Client: The target is a DUF2642 domain-containing protein from Bacillales.

Target sequence: MCCFLFGRRLAAKVKALSRQVELLSRQTEHLTERVESLEDQVRTGLIIIPELIEYFGARIGQRVRVGTTFVTLEGVVLATADDGVQLREASGDLVLIPFTNITSVQ

Starting minibinder: NPHPPRRLLMLIISFDPEDEDIGYVDVTYLEDGEIRAIEYRVSRALAERIRREAQELVAAGHGYVADLPRLLSRYFPDLVLNQ

This is the structural model for those sequences.
Amino acid sequence: MCCFLFGRRLAAKVKALSRQVELLSRQTEHLTERVESLEDQVRTGLIIIPELIEYFGARIGQRVRVGTTFVTLEGVVLATADDGVQLREASGDLVLIPFTNITSVQ
Amino acid sequence: NPHPPRRLLMLIISFDPEDEDIGYVDVTYLEDGEIRAIEYRVSRALAERIRREAQELVAAGHGYVADLPRLLSRYFPDLVLNQ
Repeated sequence: MCCFLFGRRLAAKVKALSRQVELLSRQTEHLTERVESLEDQVRTGLIIIPELIEYFGARIGQRVRVGTTFVTLEGVVLATADDGVQLREASGDLVLIPFTNITSVQ
Repeated sequence: NPHPPRRLLMLIISFDPEDEDIGYVDVTYLEDGEIRAIEYRVSRALAERIRREAQELVAAGHGYVADLPRLLSRYFPDLVLNQ
């Protein structure tokens, strides 16, 4: 039975499906954290809208948690642009996120 | 600003852990109020080139919203994102 057929076509399909599942899982996690964040804001009356260039610029090389409109991500800050940030996740993935889609930072 | 048909939400660049010649470019965007995603399976060299060009935008002080969509459209002509 051919293991090399598994290696090429199956791996590509598994990767595509895995990415779809990962996005859905991240979305579920994001919604949970959004609820928790809103509950904290109501309790404390705080607004978490920092100046993002300065926030990430001060944290280059540091691990941050970033909430977006659909997922929450953790990674090390690699760089900031005028309107977005580049992170490296623990997986080694490079993630680029426009500031307009960031809803929270920790 | 006019109502964009496809607005970039996130770009992920990753590399296949088992096949050193393969990379992935994952683009998440908003279209008609829906979050959509496309994954491009590309050569590692192409994924690294896109990464470098995106990093050059950062170093030059360019905006991801304005300039990253044009970069992506250059490599993926069927992907048209608003600025």

Consultant: However believable, the structures and binding effects here are computed, not measured.

Client: Binder Tyr64, in helix 2, rests against target Ala81, Gly84, Val85 and Leu96, and its backbone hydrogen-bonds to Asp83. Does Y64E leave binding unchanged?

Consultant: No, predicted binding drops sharply. No reliable bound arrangement emerges, probably because this largely nonpolar patch cannot compensate for burying a charge.

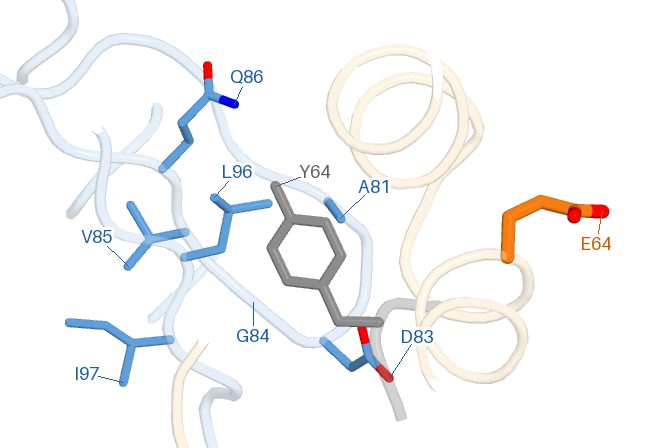
Y64E overlaid on the earlier pose near target Ala81, Gly84 and Leu96, with the old side chain gray, the new orange and target residues blue. These views use one predicted model apiece and draw its polar contacts as dashes; the text counts only contacts that most of the models share.

Client: Binder Arg51, in helix 1, touches target Leu94 and sits near Arg88. Would ordering R51E give me a better binder?

Consultant: Yes, a better one is predicted. Glutamate keeps the leucine contact and forms a salt bridge with target Arg88, apparently turning repulsion into attraction. This becomes the incumbent, the design we build on.

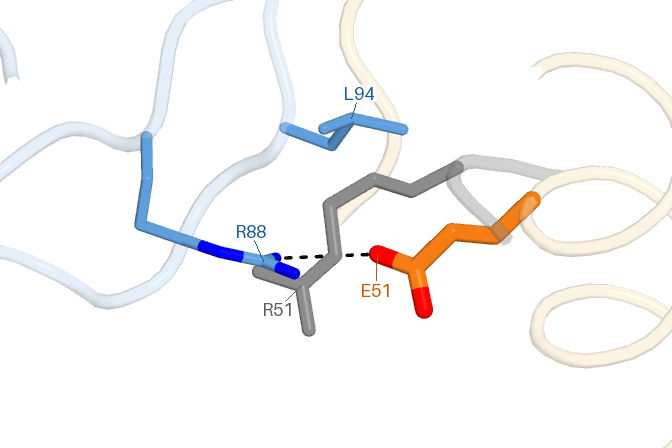
R51E beside target Arg88 and Leu94.

Client: Binder Leu8, in strand 1, only grazes target Pro98. What's L8Y likely to do to binding?

Consultant: Likely diminish it greatly. Tyrosine lies against target Pro98 and hydrogen-bonds to the Leu96 backbone, but those added contacts don't explain the predicted loss.

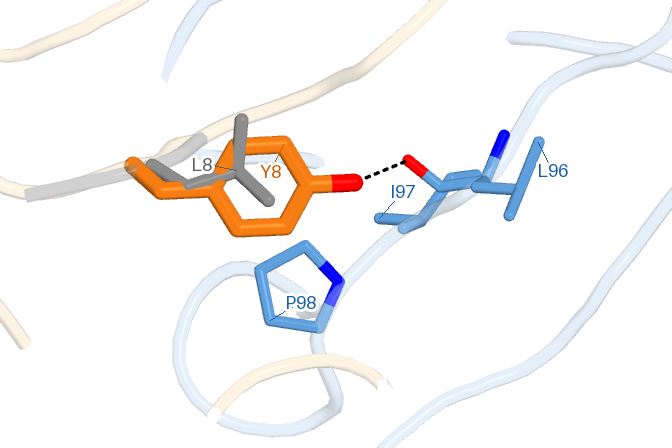
L8Y with target Leu96, Ile97 and Pro98.

Client: Binder Leu9 touches target Phe70 and Asn101, with a backbone hydrogen bond to the latter. Is the binder improved by L9I?

Consultant: It appears not; modelled binding worsens greatly. Isoleucine keeps both interactions with target Asn101 but loses Phe70. Branching nearer the backbone may leave it unable to reach that ring.

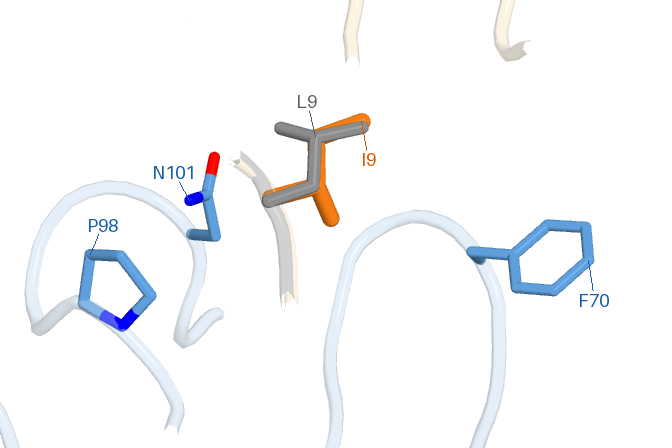
L9I with target Phe70, Pro98 and Asn101.

Client: Binder Glu39, in strand 3, has no lasting target contact in the incumbent. Pick the word for binding with E39Q: stronger or weaker?

Consultant: Neither; it is predicted to be about equal. Glutamine finds no regular partner either, so this charge seems dispensable. The incumbent stays.

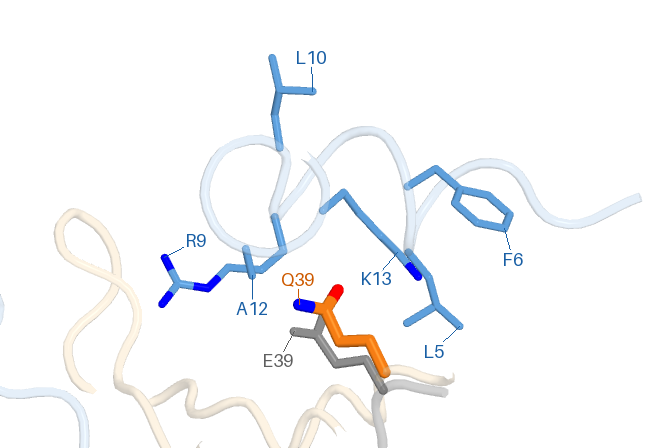
E39Q with target Phe6, Arg9 and Lys13.

Client: Binder Ile13, in strand 1, touches target Leu94, and their backbones hydrogen-bond. True or false: against the incumbent, I13K changes binding very little.

Consultant: False; predicted binding deteriorates. Both interactions survive, but lysine brings a positive charge near target Arg88, which probably repels it.

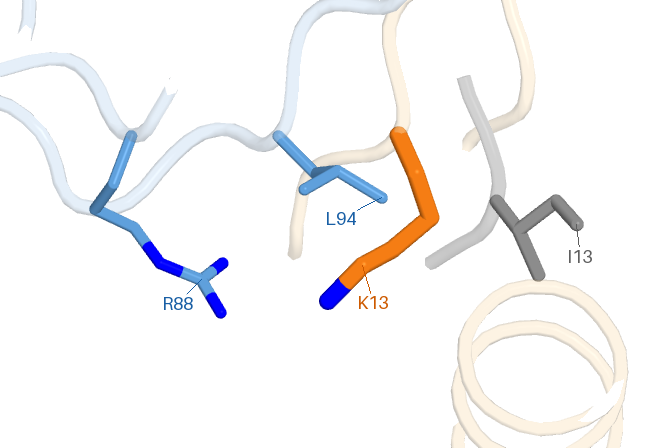
I13K beside target Arg88 and Leu94.

Client: With binder Ile13 back against target Leu94, and binder His62, in a loop, just brushing target Ala81, does I13Y+H62F leave binding unchanged?

Consultant: No, computed binding falls steeply. Phenylalanine remains peripheral and tyrosine adds contact with target Leu96, but the pose shifts. The binder loses its Glu51 salt bridge and contacts from Ser14 and Leu68. Crowding by tyrosine is plausible, though neither mutation is isolated.

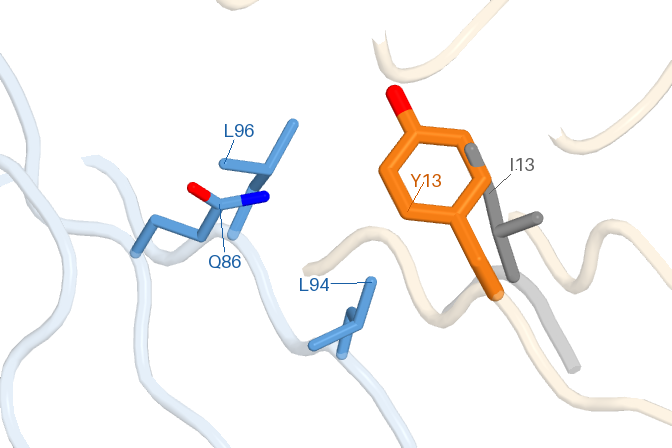
I13Y with target Gln86, Leu94 and Leu96.

Client: Binder Glu18 sits in a loop without a consistent target partner. Would ordering E18D get me a better binder?

Consultant: No, an equivalent one is expected. Aspartate also stays unengaged, so shortening this side chain presumably matters little. We keep glutamate.

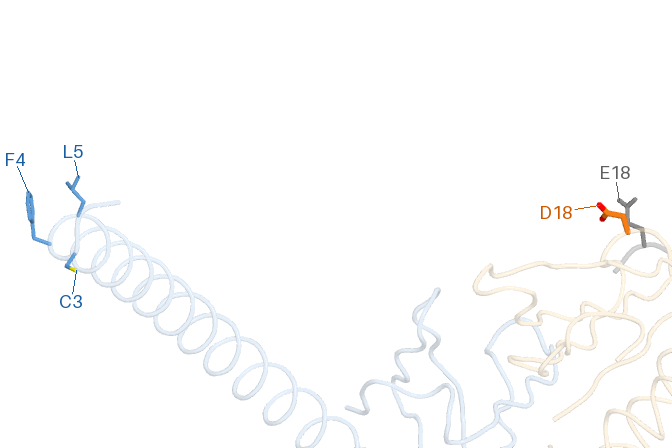
E18D with target Cys3, Phe4 and Leu5.

Client: Binder Tyr64 covers target Ala81, Gly84, Val85, Gln86 and Leu96, while binder Asp78, in a loop, holds no stable contact. What's Y64L+D78E likely to do to binding?

Consultant: Enhance it, by prediction, so both mutations join the incumbent. Leucine retains target Ala81, Gly84, Leu96 and the backbone bond to Asp83. Binder Ala54 and Val58 now reach target Leu96 and Ala79, respectively, while binder Glu78 stays free. The smaller leucine may let helix 1 settle closer, though the credit belongs to the pair.

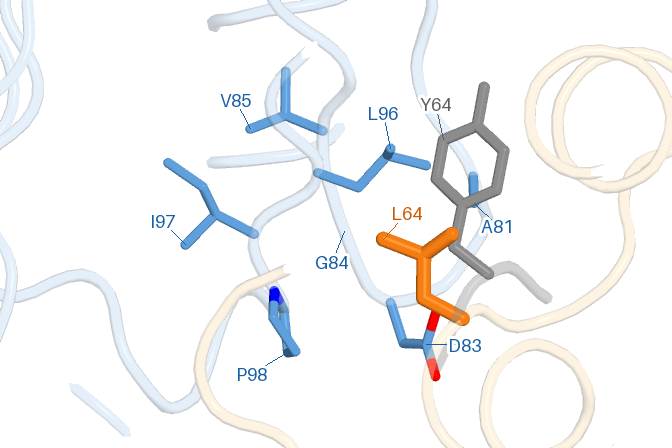
Y64L among target Ala81, Asp83, Gly84 and Leu96.

Client: Binder Gly63, in the loop before helix 2, skims target Asp83. Is the binder improved by G63Y?

Consultant: It appears not; predicted binding hardly moves. Tyrosine meets target Asp82 and Asp83, but a ring may gain little against acids that favor water. Glycine stays.

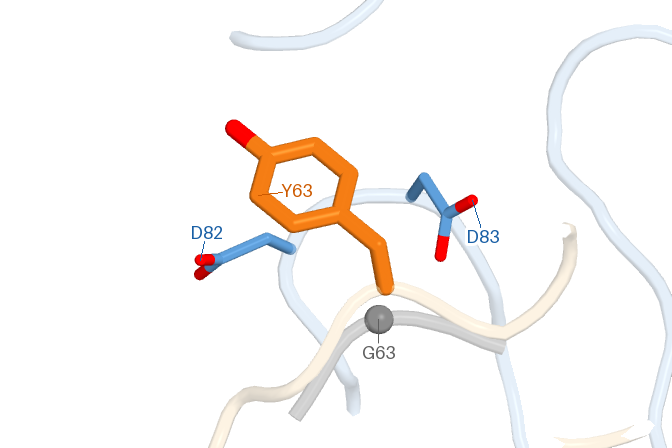
G63Y beside target Asp82 and Asp83.

Client: Binder Glu51 pairs with target Arg88 and touches Leu94. Which word fits binding with E51N: stronger or weaker?

Consultant: Weaker, by a wide predicted margin. Asparagine keeps target Leu94 and hydrogen-bonds to Gln86, but the salt bridge goes, as does packing by binder Ile13, Ala54 and Gln55. This suggests glutamate contributes attraction beyond merely relieving the original arginine's repulsion.

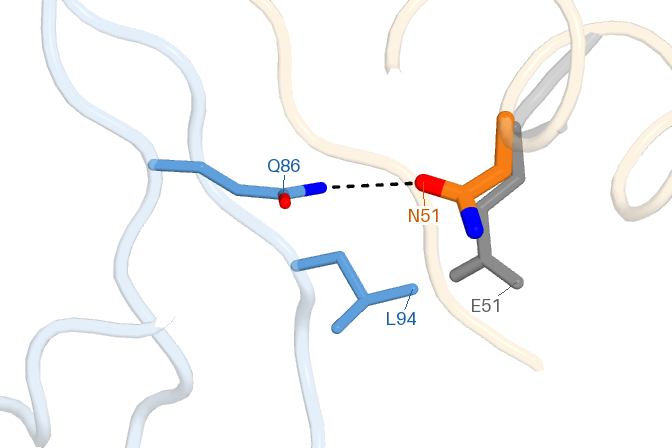
E51N near target Gln86 and Leu94, with the old binder overlaid on the new pose.

Client: Binder Ile13 lies against target Leu94, and binder Gly63 scarcely reaches target Asp83. True or false: I13W+G63Y changes the incumbent's binding very little.

Consultant: False; modelled binding deteriorates badly. Tryptophan adds target Leu96, and tyrosine touches target Leu46, Ile48, Asp82 and Asp83, but binder Ser14 and Ala54 lose contacts. Since G63Y alone is neutral, tryptophan's bulk is the likelier cause, echoing the design with I13Y.

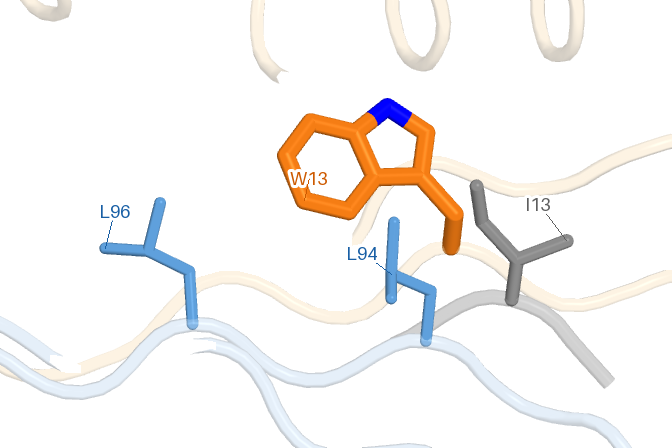
I13W beside target Leu94 and Leu96.

Client: Binder Leu11 and Ile13 meet target Leu96 and Leu94, respectively, through both packing and backbone hydrogen bonds. Does L11M+I13V leave binding unchanged?

Consultant: Yes, essentially unchanged in the prediction. Both positions lose that packing but keep their backbone bonds, so strand pairing seems to tolerate these modest nonpolar replacements. Neither is carried forward.

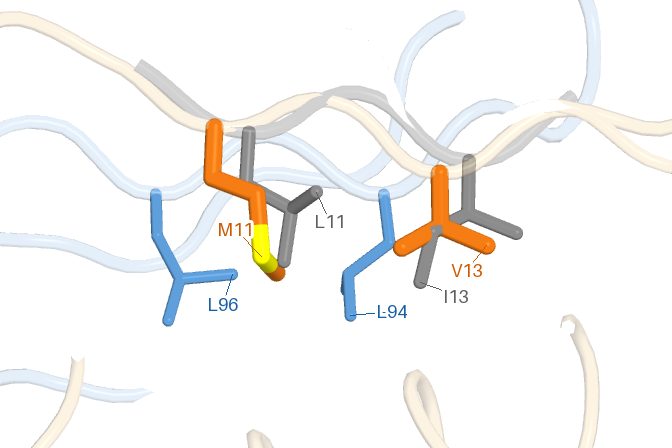
L11M+I13V opposite target Leu94 and Leu96.

Client: Back to binder Gly63 and its faint contact with target Asp83: would ordering G63N give me a better binder?

Consultant: No, the prediction is an equivalent one. Asparagine leans on target Asp83 while binder Val65 stops doing so, perhaps an even trade. The incumbent stands.

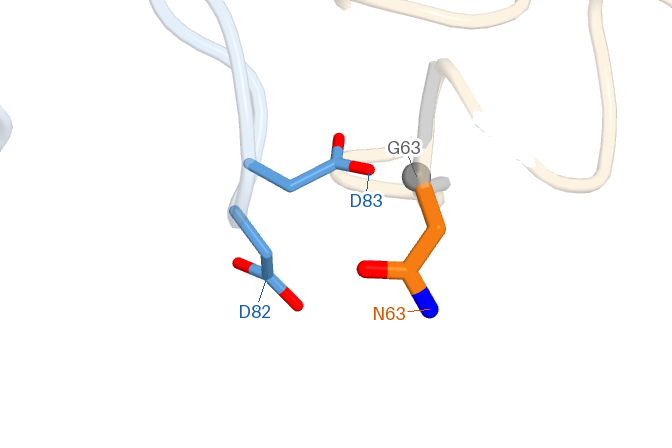
G63N near target Asp82 and Asp83, with the old binder superposed on the new pose.

Client: Binder Ser14, in strand 1, touches target Asp93. Binder Val65, in helix 2, touches target Pro98 and Asp83, with a backbone bond to the latter. What's S14D+V65I likely to do?

Consultant: Likely diminish binding severely, the prediction says. Isoleucine preserves valine's contacts, while the new aspartate faces the like charge of target Asp93. Binder Ala54 and Leu64 also lose packing. Repulsion is my leading suspect, but V65I cannot be cleared.

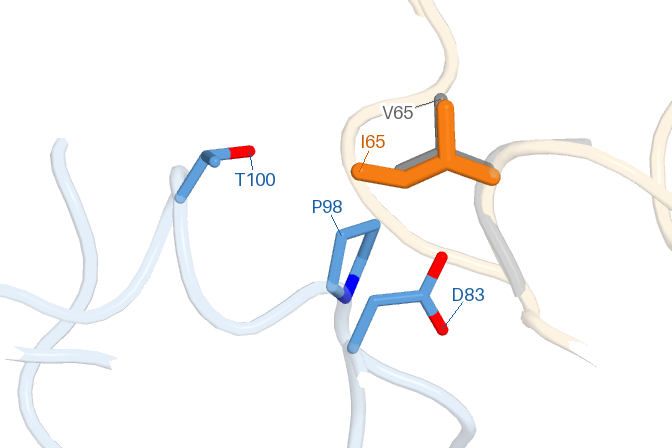
V65I near target Asp83, Pro98 and Thr100, with the old binder placed on the new pose.

Client: Binder Gln55, in helix 1, touches target Leu94, and binder Leu64 covers target Ala81, Gly84 and Leu96. Is the binder improved by Q55M+L64Y?

Consultant: It appears not; predicted binding worsens. Methionine adds target Gln86, but tyrosine misses Ala81, and binder Ala54 comes off target Leu96. That fits a preference for leucine at binder position 64, although methionine may share the blame.

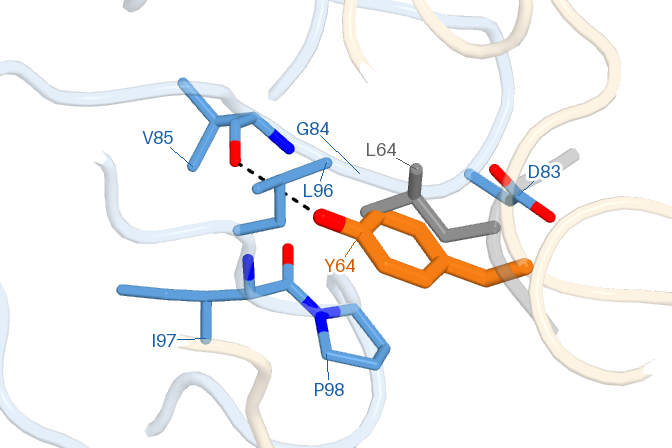
L64Y near target Asp83, Gly84 and Leu96, with the old binder overlaid on the new pose.

Client: Binder Ile12, in strand 1, rests on target Asp93 and Val95. Pick the word for binding with I12R: stronger or weaker?

Consultant: Stronger, as modelled, so we keep it. Arginine still touches target Val95 and forms salt bridges with Glu89 and Asp93. Its long stem probably replaces isoleucine's packing while its positive tip satisfies the acids.

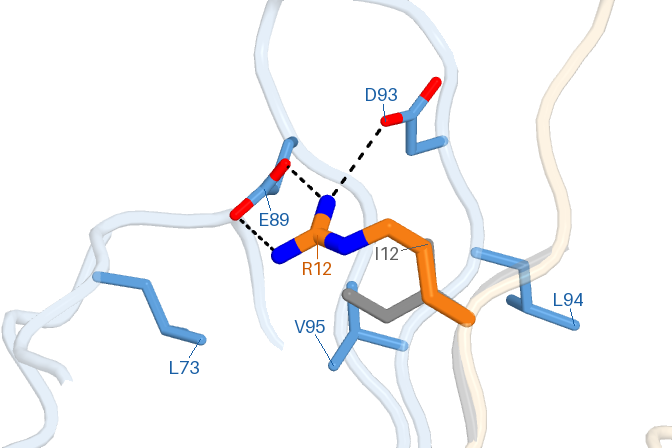
I12R with target Glu89, Asp93 and Val95.

Client: Which design comes out best overall?

Consultant: The one carrying I12R+R51E+Y64L+D78E. It is predicted to bind far better than the start, with a confidently modelled interface.

Final sequence: NPHPPRRLLMLRISFDPEDEDIGYVDVTYLEDGEIRAIEYRVSRALAERIEREAQELVAAGHGLVADLPRLLSRYFPELVLNQ

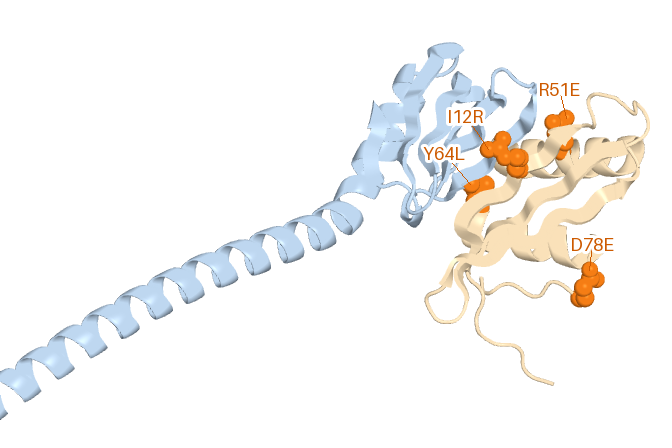
The final complex, with the target pale blue, the binder pale orange and side chains changed from the start as orange spheres.

Client: So what does this target want from a binder?

Consultant: The predictions favor a strand that pairs with the target's backbone, joining binder positions 11 and 13 to target Leu96 and Leu94, with moderate nonpolar side chains at both. Alongside, binder Leu9, Met10, Thr28 and Ile35 gather around target Phe70. From the helices, binder Ala54, Leu64 and Leu68 cover target Leu96, with leucine apparently the best fit tried at position 64.

They also favor complementary charges: binder Glu51 facing target Arg88, and binder Arg12 facing target Glu89 and Asp93. Extra contacts from binder position 63 bring no predicted gain, nor do the conservative changes at 18 and 39.

On the binder, the predictions argue against glutamate at 64, lysine at 13, tyrosine at 8, isoleucine at 9 and giving up the acid at 51. Less certainly, because the evidence comes from paired mutations, they also disfavor large aromatic rings at 13 and an acid at 14 beside target Asp93.